Reshaping a minibinder for a peptidase C39-like protein

A histidine on a loop, followed by two glycines, is the landmark of the site before us. It belongs to our target, a peptidase C39-like domain-containing protein from Bacillota.

Here is the target sequence: MRYYNQTNYPHVPYPTLTDLPELGRSDTTVRDAGCGLCASCMVVENMTGREFPLIDCLELSINVNANHSPGTDLTVLGPYIAERFDLDLVITDDPELLRAHLKKGYMAVACSAGDRPEEDYIGVFSHGGHFIAVVGIEEDGEHITVLDPSLMPDKYQEDGRRDKVIVNGNVLHTTMKVLAEDCRYREIKYYADGDFKKWLEQEEPDANKDRYFLFSPKASESR

And here is the 63-residue minibinder we start from: MKMTVKEYLEKYGKLEKIFEEFGLDDDVEVEVYEDAGMYWKVNKKNNTLHIYQGMRVVVVKLK

Here is the predicted structure of the unmutated complex.
Amino acid sequence: MRYYNQTNYPHVPYPTLTDLPELGRSDTTVRDAGCGLCASCMVVENMTGREFPLIDCLELSINVNANHSPGTDLTVLGPYIAERFDLDLVITDDPELLRAHLKKGYMAVACSAGDRPEEDYIGVFSHGGHFIAVVGIEEDGEHITVLDPSLMPDKYQEDGRRDKVIVNGNVLHTTMKVLAEDCRYREIKYYADGDFKKWLEQEEPDANKDRYFLFSPKASESR
Amino acid sequence: MKMTVKEYLEKYGKLEKIFEEFGLDDDVEVEVYEDAGMYWKVNKKNNTLHIYQGMRVVVVKLK
Repeated sequence: MRYYNQTNYPHVPYPTLTDLPELGRSDTTVRDAGCGLCASCMVVENMTGREFPLIDCLELSINVNANHSPGTDLTVLGPYIAERFDLDLVITDDPELLRAHLKKGYMAVACSAGDRPEEDYIGVFSHGGHFIAVVGIEEDGEHITVLDPSLMPDKYQEDGRRDKVIVNGNVLHTTMKVLAEDCRYREIKYYADGDFKKWLEQEEPDANKDRYFLFSPKASESR
Repeated sequence: MKMTVKEYLEKYGKLEKIFEEFGLDDDVEVEVYEDAGMYWKVNKKNNTLHIYQGMRVVVVKLK
């Protein structure tokens, strides 16, 4: 499978949250904030066989202002990717739609939510939110394969992770149950029109928005 | 790794306004580690602020 790891690009500029310079992310790199770019490139390339170089995805993200988020805003970038590659895109919080999508042989980007301290829950794919590529499902409709843009040595040996994910080279083996639980709640503080104080004061994020980005081939026009 | 707010500012030159907004003086201890993350949070159970500077995570106890 084609694989992009954001940690290989500490020198590639990818500024984020440029409207809120106080957050210190205006000089971030692909290593820092590129998980959405990497996951999108992996889904497009593995699903279509077409090239989508990381630098092209990065330039697209900036050109359409998808980089005004803590990472990449795939609700903004996703539709442009779909248009470029003649794909359909469905954005959903429903893991059953994801399961059905994968069973058709299609792929998705998932937005993992991270830790939920009130539940004593340790985030599987990140502590603070992360994009991953969900690239396959077995016939049982439950066992899945994932490509993680931030895979590093011992990442999945951490308590709260080690019993949930099997690492095999660049491919993670896990389950729809694990993924859905990790994506169940998301605290997202989008920028608030360049207002840092307003951003800090957001108390009720949209917990169920933009979980799964389901890419699929368009039906060919038939005549 | 643990360091003070002063040491963090000297090493990274970032988050000065955030530390100021939360009243975190130069001598306050922060914990720094590496993990994926995008979204800041306040953990109300232990009163800690979790700040994601890309792959660098900064954790500080509030008040």

That histidine is target H127, and binder residues D35 and Y52 lie against it, while the binder's second helix rests on target F196 and L200. Every structure and outcome here is computed, and none has been confirmed by experiment. Each mutant is made from, and compared with, the best design so far, which we call the baseline.

1. We begin with L15->F, at a loop leucine that only grazes target E22 and L23. Placed in the baseline, it shifts predicted binding unfavorably. The mutant cannot be positioned reliably on the target, and the leucine's faint contacts do not explain why.

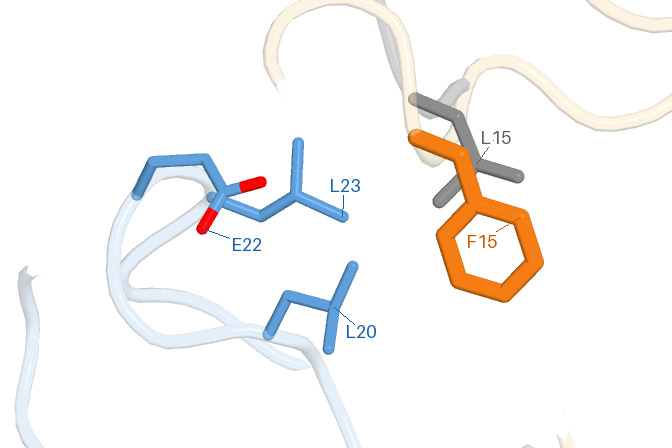
The binder's L15->F replacement, with the old side chain gray, the new one orange, and target L20, E22 and L23 blue. The close-ups each come from a single predicted structure, whose polar contacts are dashed; the text counts only contacts that most of the models share.

2. Q53->T changes a loop glutamine that hydrogen bonds to the backbone of target L23. Modelled binding seems stronger than for the baseline, so we carry T53 forward. The threonine merely brushes target R25, which leaves the gain unexplained.

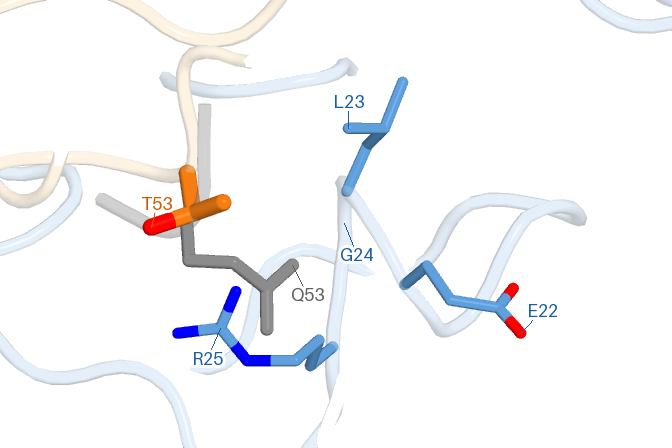
Q53->T beside target E22, L23, G24 and R25.

3. Now take W40->Y, Y52->L and G54->Y together. On neighboring binder strands, W40 touches target W199 and L200, and Y52 touches target H127 and G128; the loop glycine skims target D32. With these in place, the binder is predicted to underperform the baseline badly. No dependable complex emerges. Lost aromatic contact or crowding at the former glycine could be responsible, but we cannot separate them.

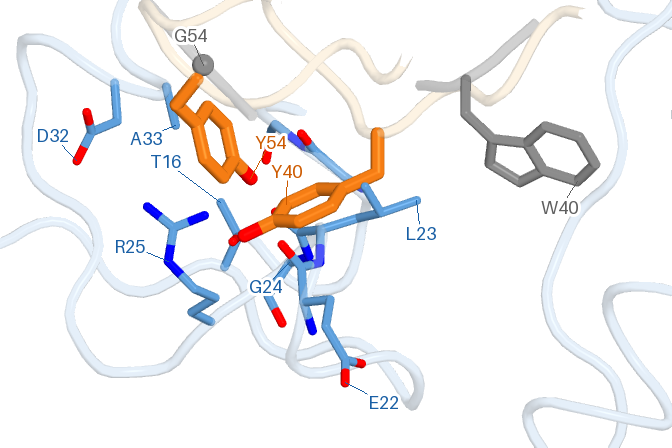
W40->Y and G54->Y, laid onto the earlier design's pose, with target L23, R25, D32 and P70.

4. L15->A comes with M55->W. Both sit in binder loops, the leucine just reaching target E22 and the methionine nestling among target T7, R31, S150 and M152. According to the prediction, this mutant binds far worse than the baseline. Its placement is uncertain. Perhaps a rigid indole cannot fit where flexible methionine does, though the alanine may contribute.

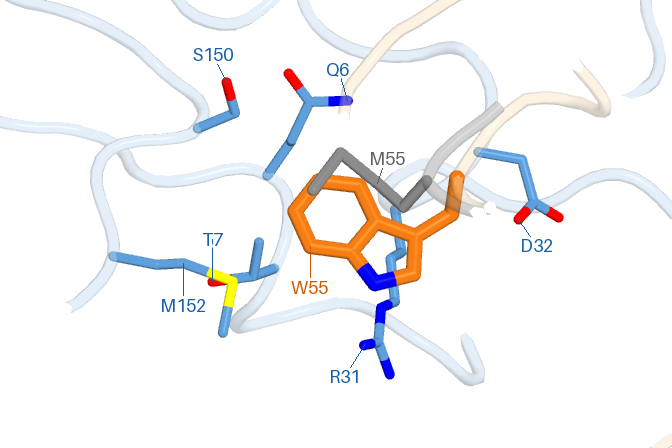
M55->W among target T7, R31, S150 and M152.

5. Next are I18->R and A36->H. The helix isoleucine leans on target E22 and F196; the loop alanine touches target H130 and shares a backbone hydrogen bond with target G128. Computed affinity falls sharply from the baseline. We get no trustworthy structure, but a charge beside phenylalanine and a ring in a close-fitting loop are both plausible costs.

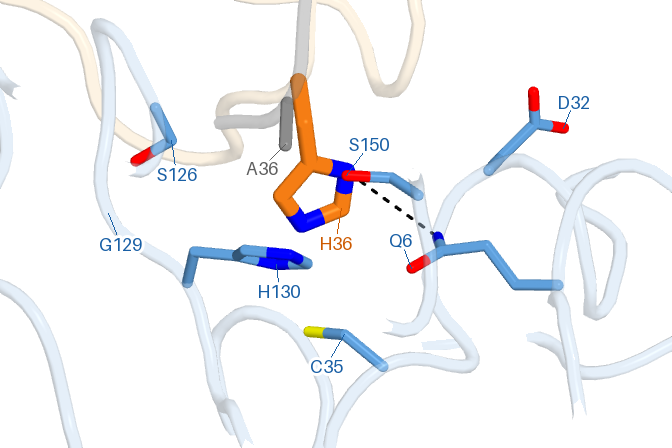
A36->H near target S126, G129 and H130.

6. M38->W and K41->T both alter the binder's third strand. The methionine touches target P70, while the lysine meets target P117 and hydrogen bonds to the backbone of target D115. The pair weakens predicted binding relative to the baseline. The tryptophan contacts target D32, A33 and P70 and adds hydrogen bonds to the target backbone, but the threonine loses the D115 bond and hardly reaches P117. Added contacts at one position need not improve the whole.

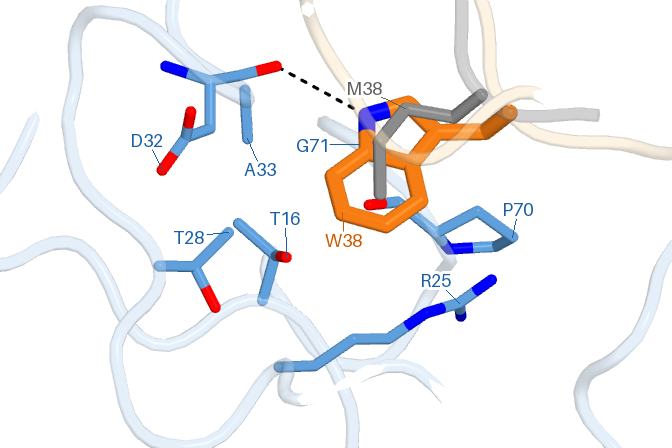
M38->W with target D32, A33 and P70.

7. Consider E34->P with M38->N. The glutamate, on the second strand, forms a salt bridge with target R31 and touches target M152; the methionine rests on target P70. Binding in the model seems weaker than for the baseline. The proline keeps the M152 contact without the salt bridge, and the asparagine meets target T18 and P70. Losing the charge pair may hurt, as may proline's poor fit to strands, but neither replacement is tested alone.

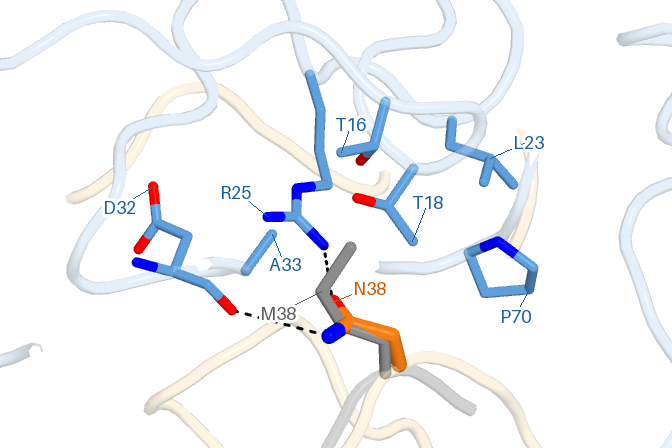
M38->N with target T18 and P70.

8. W40->V and K41->Q return us to the third strand. The tryptophan lies against target W199 and L200, and the lysine engages target P117 and the D115 backbone. With both in place, the binder is expected to outperform the baseline, and we keep them. The valine meets target L23, F196 and W199, and the glutamine stays on P117. Binder E21 gains a hydrogen bond to the target F196 backbone, though it nears the like charge of target D195, and binder F22 reaches target K197. The helix may therefore be settling more favorably, with the credit belonging to the pair.

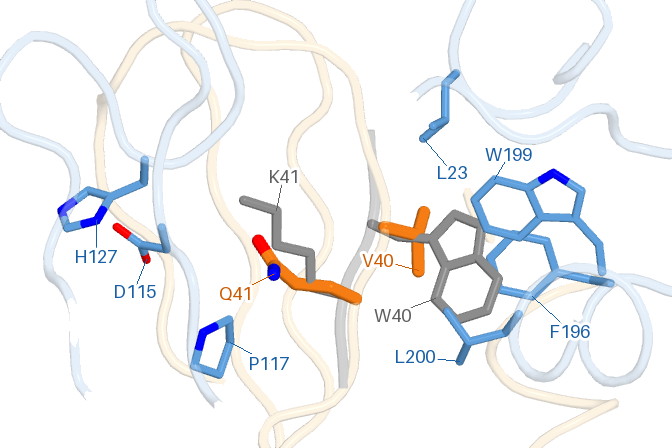
W40->V and K41->Q with target L23, P117, F196 and W199.

9. M38->I now comes alone, at a methionine touching target L23 and P70. The prediction has it binding worse than the baseline. The isoleucine retains both neighbors and adds target A33, so the contacts offer no clear reason.

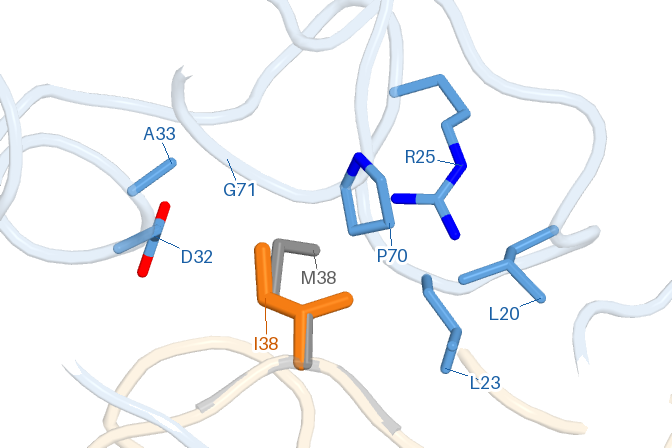
M38->I beside target L23, A33 and P70.

10. Here we combine A36->I, M38->Y and K45->F. The alanine sits against target G128 and H130, the methionine against target L23 and P70, and the loop lysine forms a salt bridge with target D120. Predicted affinity drops far below the baseline's. The binder finds no convincing position. Phenylalanine cannot make that salt bridge, and the other two side chains may crowd the interface.

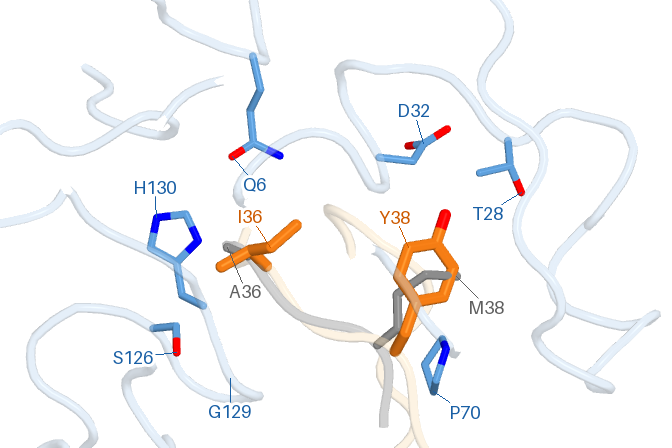
A36->I and M38->Y with target P70, G129 and H130.

11. M38->I, Y39->G and V40->W rewrite consecutive strand positions. The methionine contacts target L23 and P70, the tyrosine target W199, and the valine target L23, F196 and W199. Placed in the baseline, they shift computed binding favorably, and all three go forward. Binder I38 touches target P70 and pairs its backbone with target G128. Binder W40 pairs its backbone with target K189 and lies against target K189, Y191 and F196. Binder I18 and I51 also reach target Y191, while the helix leaves target E22. Since the isoleucine alone was unfavorable, context evidently matters: removing the tyrosine side chain may let the target's I188 to Y191 stretch draw alongside the strand.

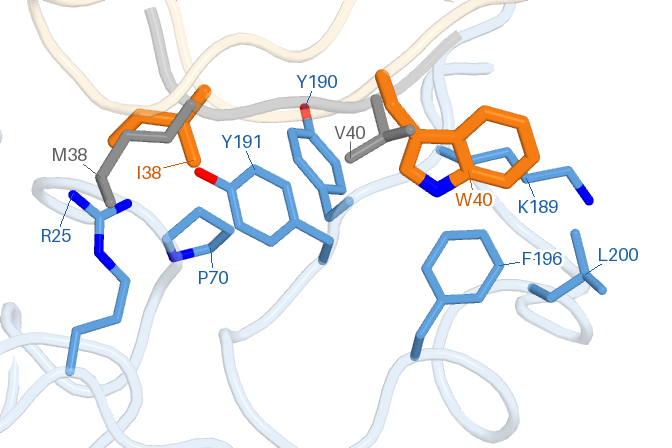
M38->I and V40->W with target P70, K189, Y191 and F196.

12. We turn to I38->Y and N43->V, both on the third strand. The isoleucine engages target P70 and G128, and the asparagine touches target P117. So changed, the modelled binder trails the baseline by a wide margin. It shifts on the target: the tyrosine's backbone bonds to target G129, binder I18 leaves target Y191, and binder E21 no longer rests on target F196. The valine still meets P117, making the bulky tyrosine the likelier, though unproven, cause.

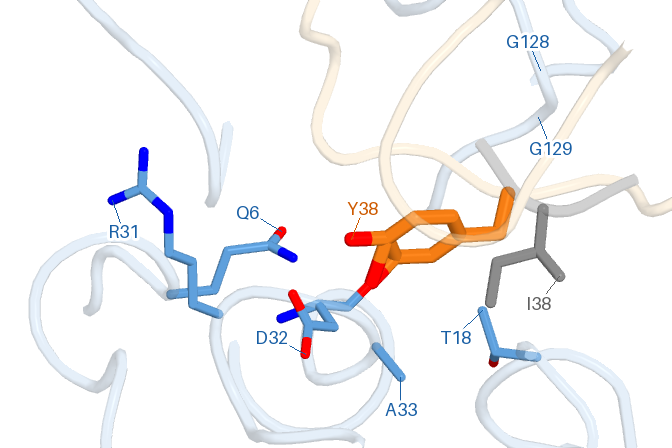
I38->Y near target D32, G128 and G129.

13. A36->S, N43->L and Y52->K arrive together. The alanine adjoins target G128 and H130, and the asparagine target P117. The tyrosine lies against target H127, G128 and I188, with a backbone hydrogen bond to target Y191. By the prediction, this mutant binds much worse than the baseline. Its arrangement is unresolved, so we can only suspect that lysine poorly replaces the ring, or that even serine is unwelcome at binder position 36.

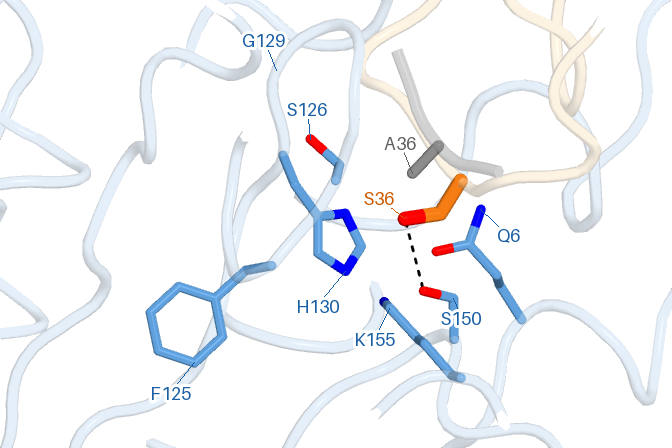
A36->S near target S126, G129 and H130.

14. Y33->F removes a hydroxyl from a second-strand ring resting on target H127. Expected affinity stays about level with the baseline, and we retain the tyrosine. Phenylalanine makes the same contact, suggesting that the hydroxyl adds little. Elsewhere, contacts with target Y191 give way to others with target E22 and L23.

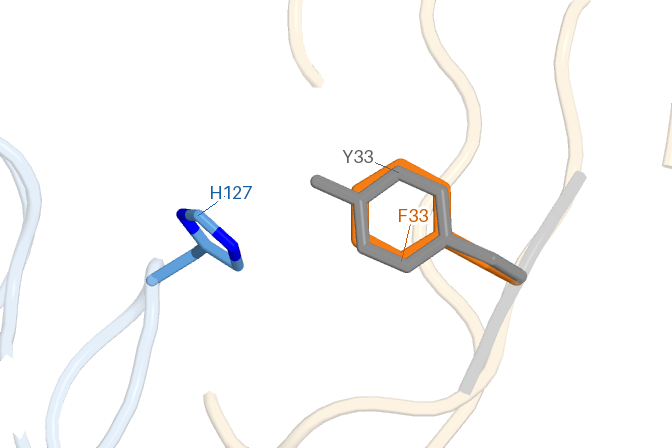
Y33->F beside target H127.

15. I38->N is paired with Y52->F. The isoleucine meets target P70 and G128; the tyrosine meets target H127, G128, I188 and Y191. Together they leave predicted binding about where it was, and the baseline stands. Both new residues preserve those contacts, and the asparagine adds hydrogen bonds to target R25 and R186. Binder I18 and I51 lose target Y191, so gains and losses may cancel.

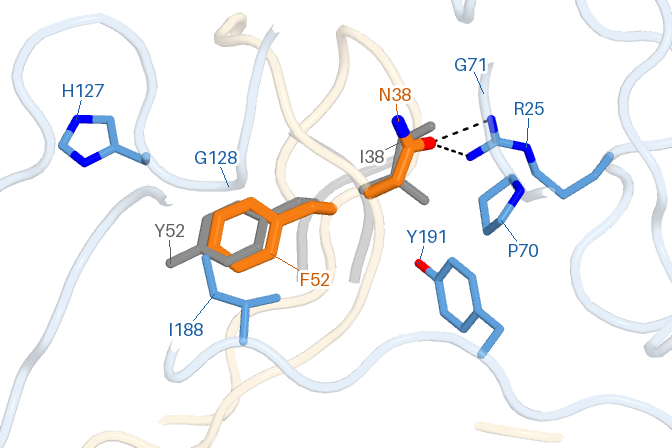
I38->N and Y52->F with target R25, P70, H127 and Y191.

The best design overall is mutant 11, predicted to bind far better than the start. It carries M38->I, Y39->G, K41->Q and Q53->T, with the original W40 restored.

Its sequence is: MKMTVKEYLEKYGKLEKIFEEFGLDDDVEVEVYEDAGIGWQVNKKNNTLHIYTGMRVVVVKLK

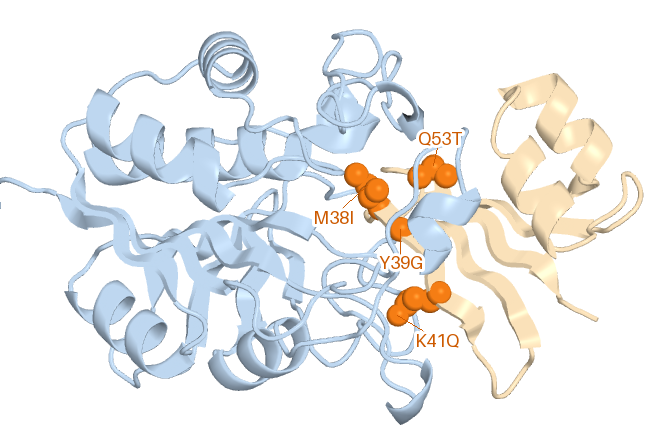
The whole final complex, with the target pale blue, the binder pale orange, and side chains that differ from the start as orange spheres.

So what does this target want? The predictions favor close backbone pairing, with binder positions 36 to 38 along target G128 and G129, and position 40 along target K189. They favor alanine at binder position 36, and glycine at 39 in combination with isoleucine at 38 and tryptophan at 40. Binder positions 33 and 52 set aromatic rings against target H127, apparently without needing hydroxyls. Threonine is preferred to glutamine at binder position 53.

Around this core, the favored design keeps hydrophobic I18 against target Y191 and F196, and flexible M55 beside target M152. Binder K14, E34, D35 and K45 supply opposite charges for target D27, R31, R161 and D120, respectively.

The predictions discourage phenylalanine at binder position 15, anything larger than alanine at 36, aromatic bulk at 38, 54 or 55, and losing the ring at 52. All but the first of those warnings come from combined replacements, so treat them as leads to test one at a time.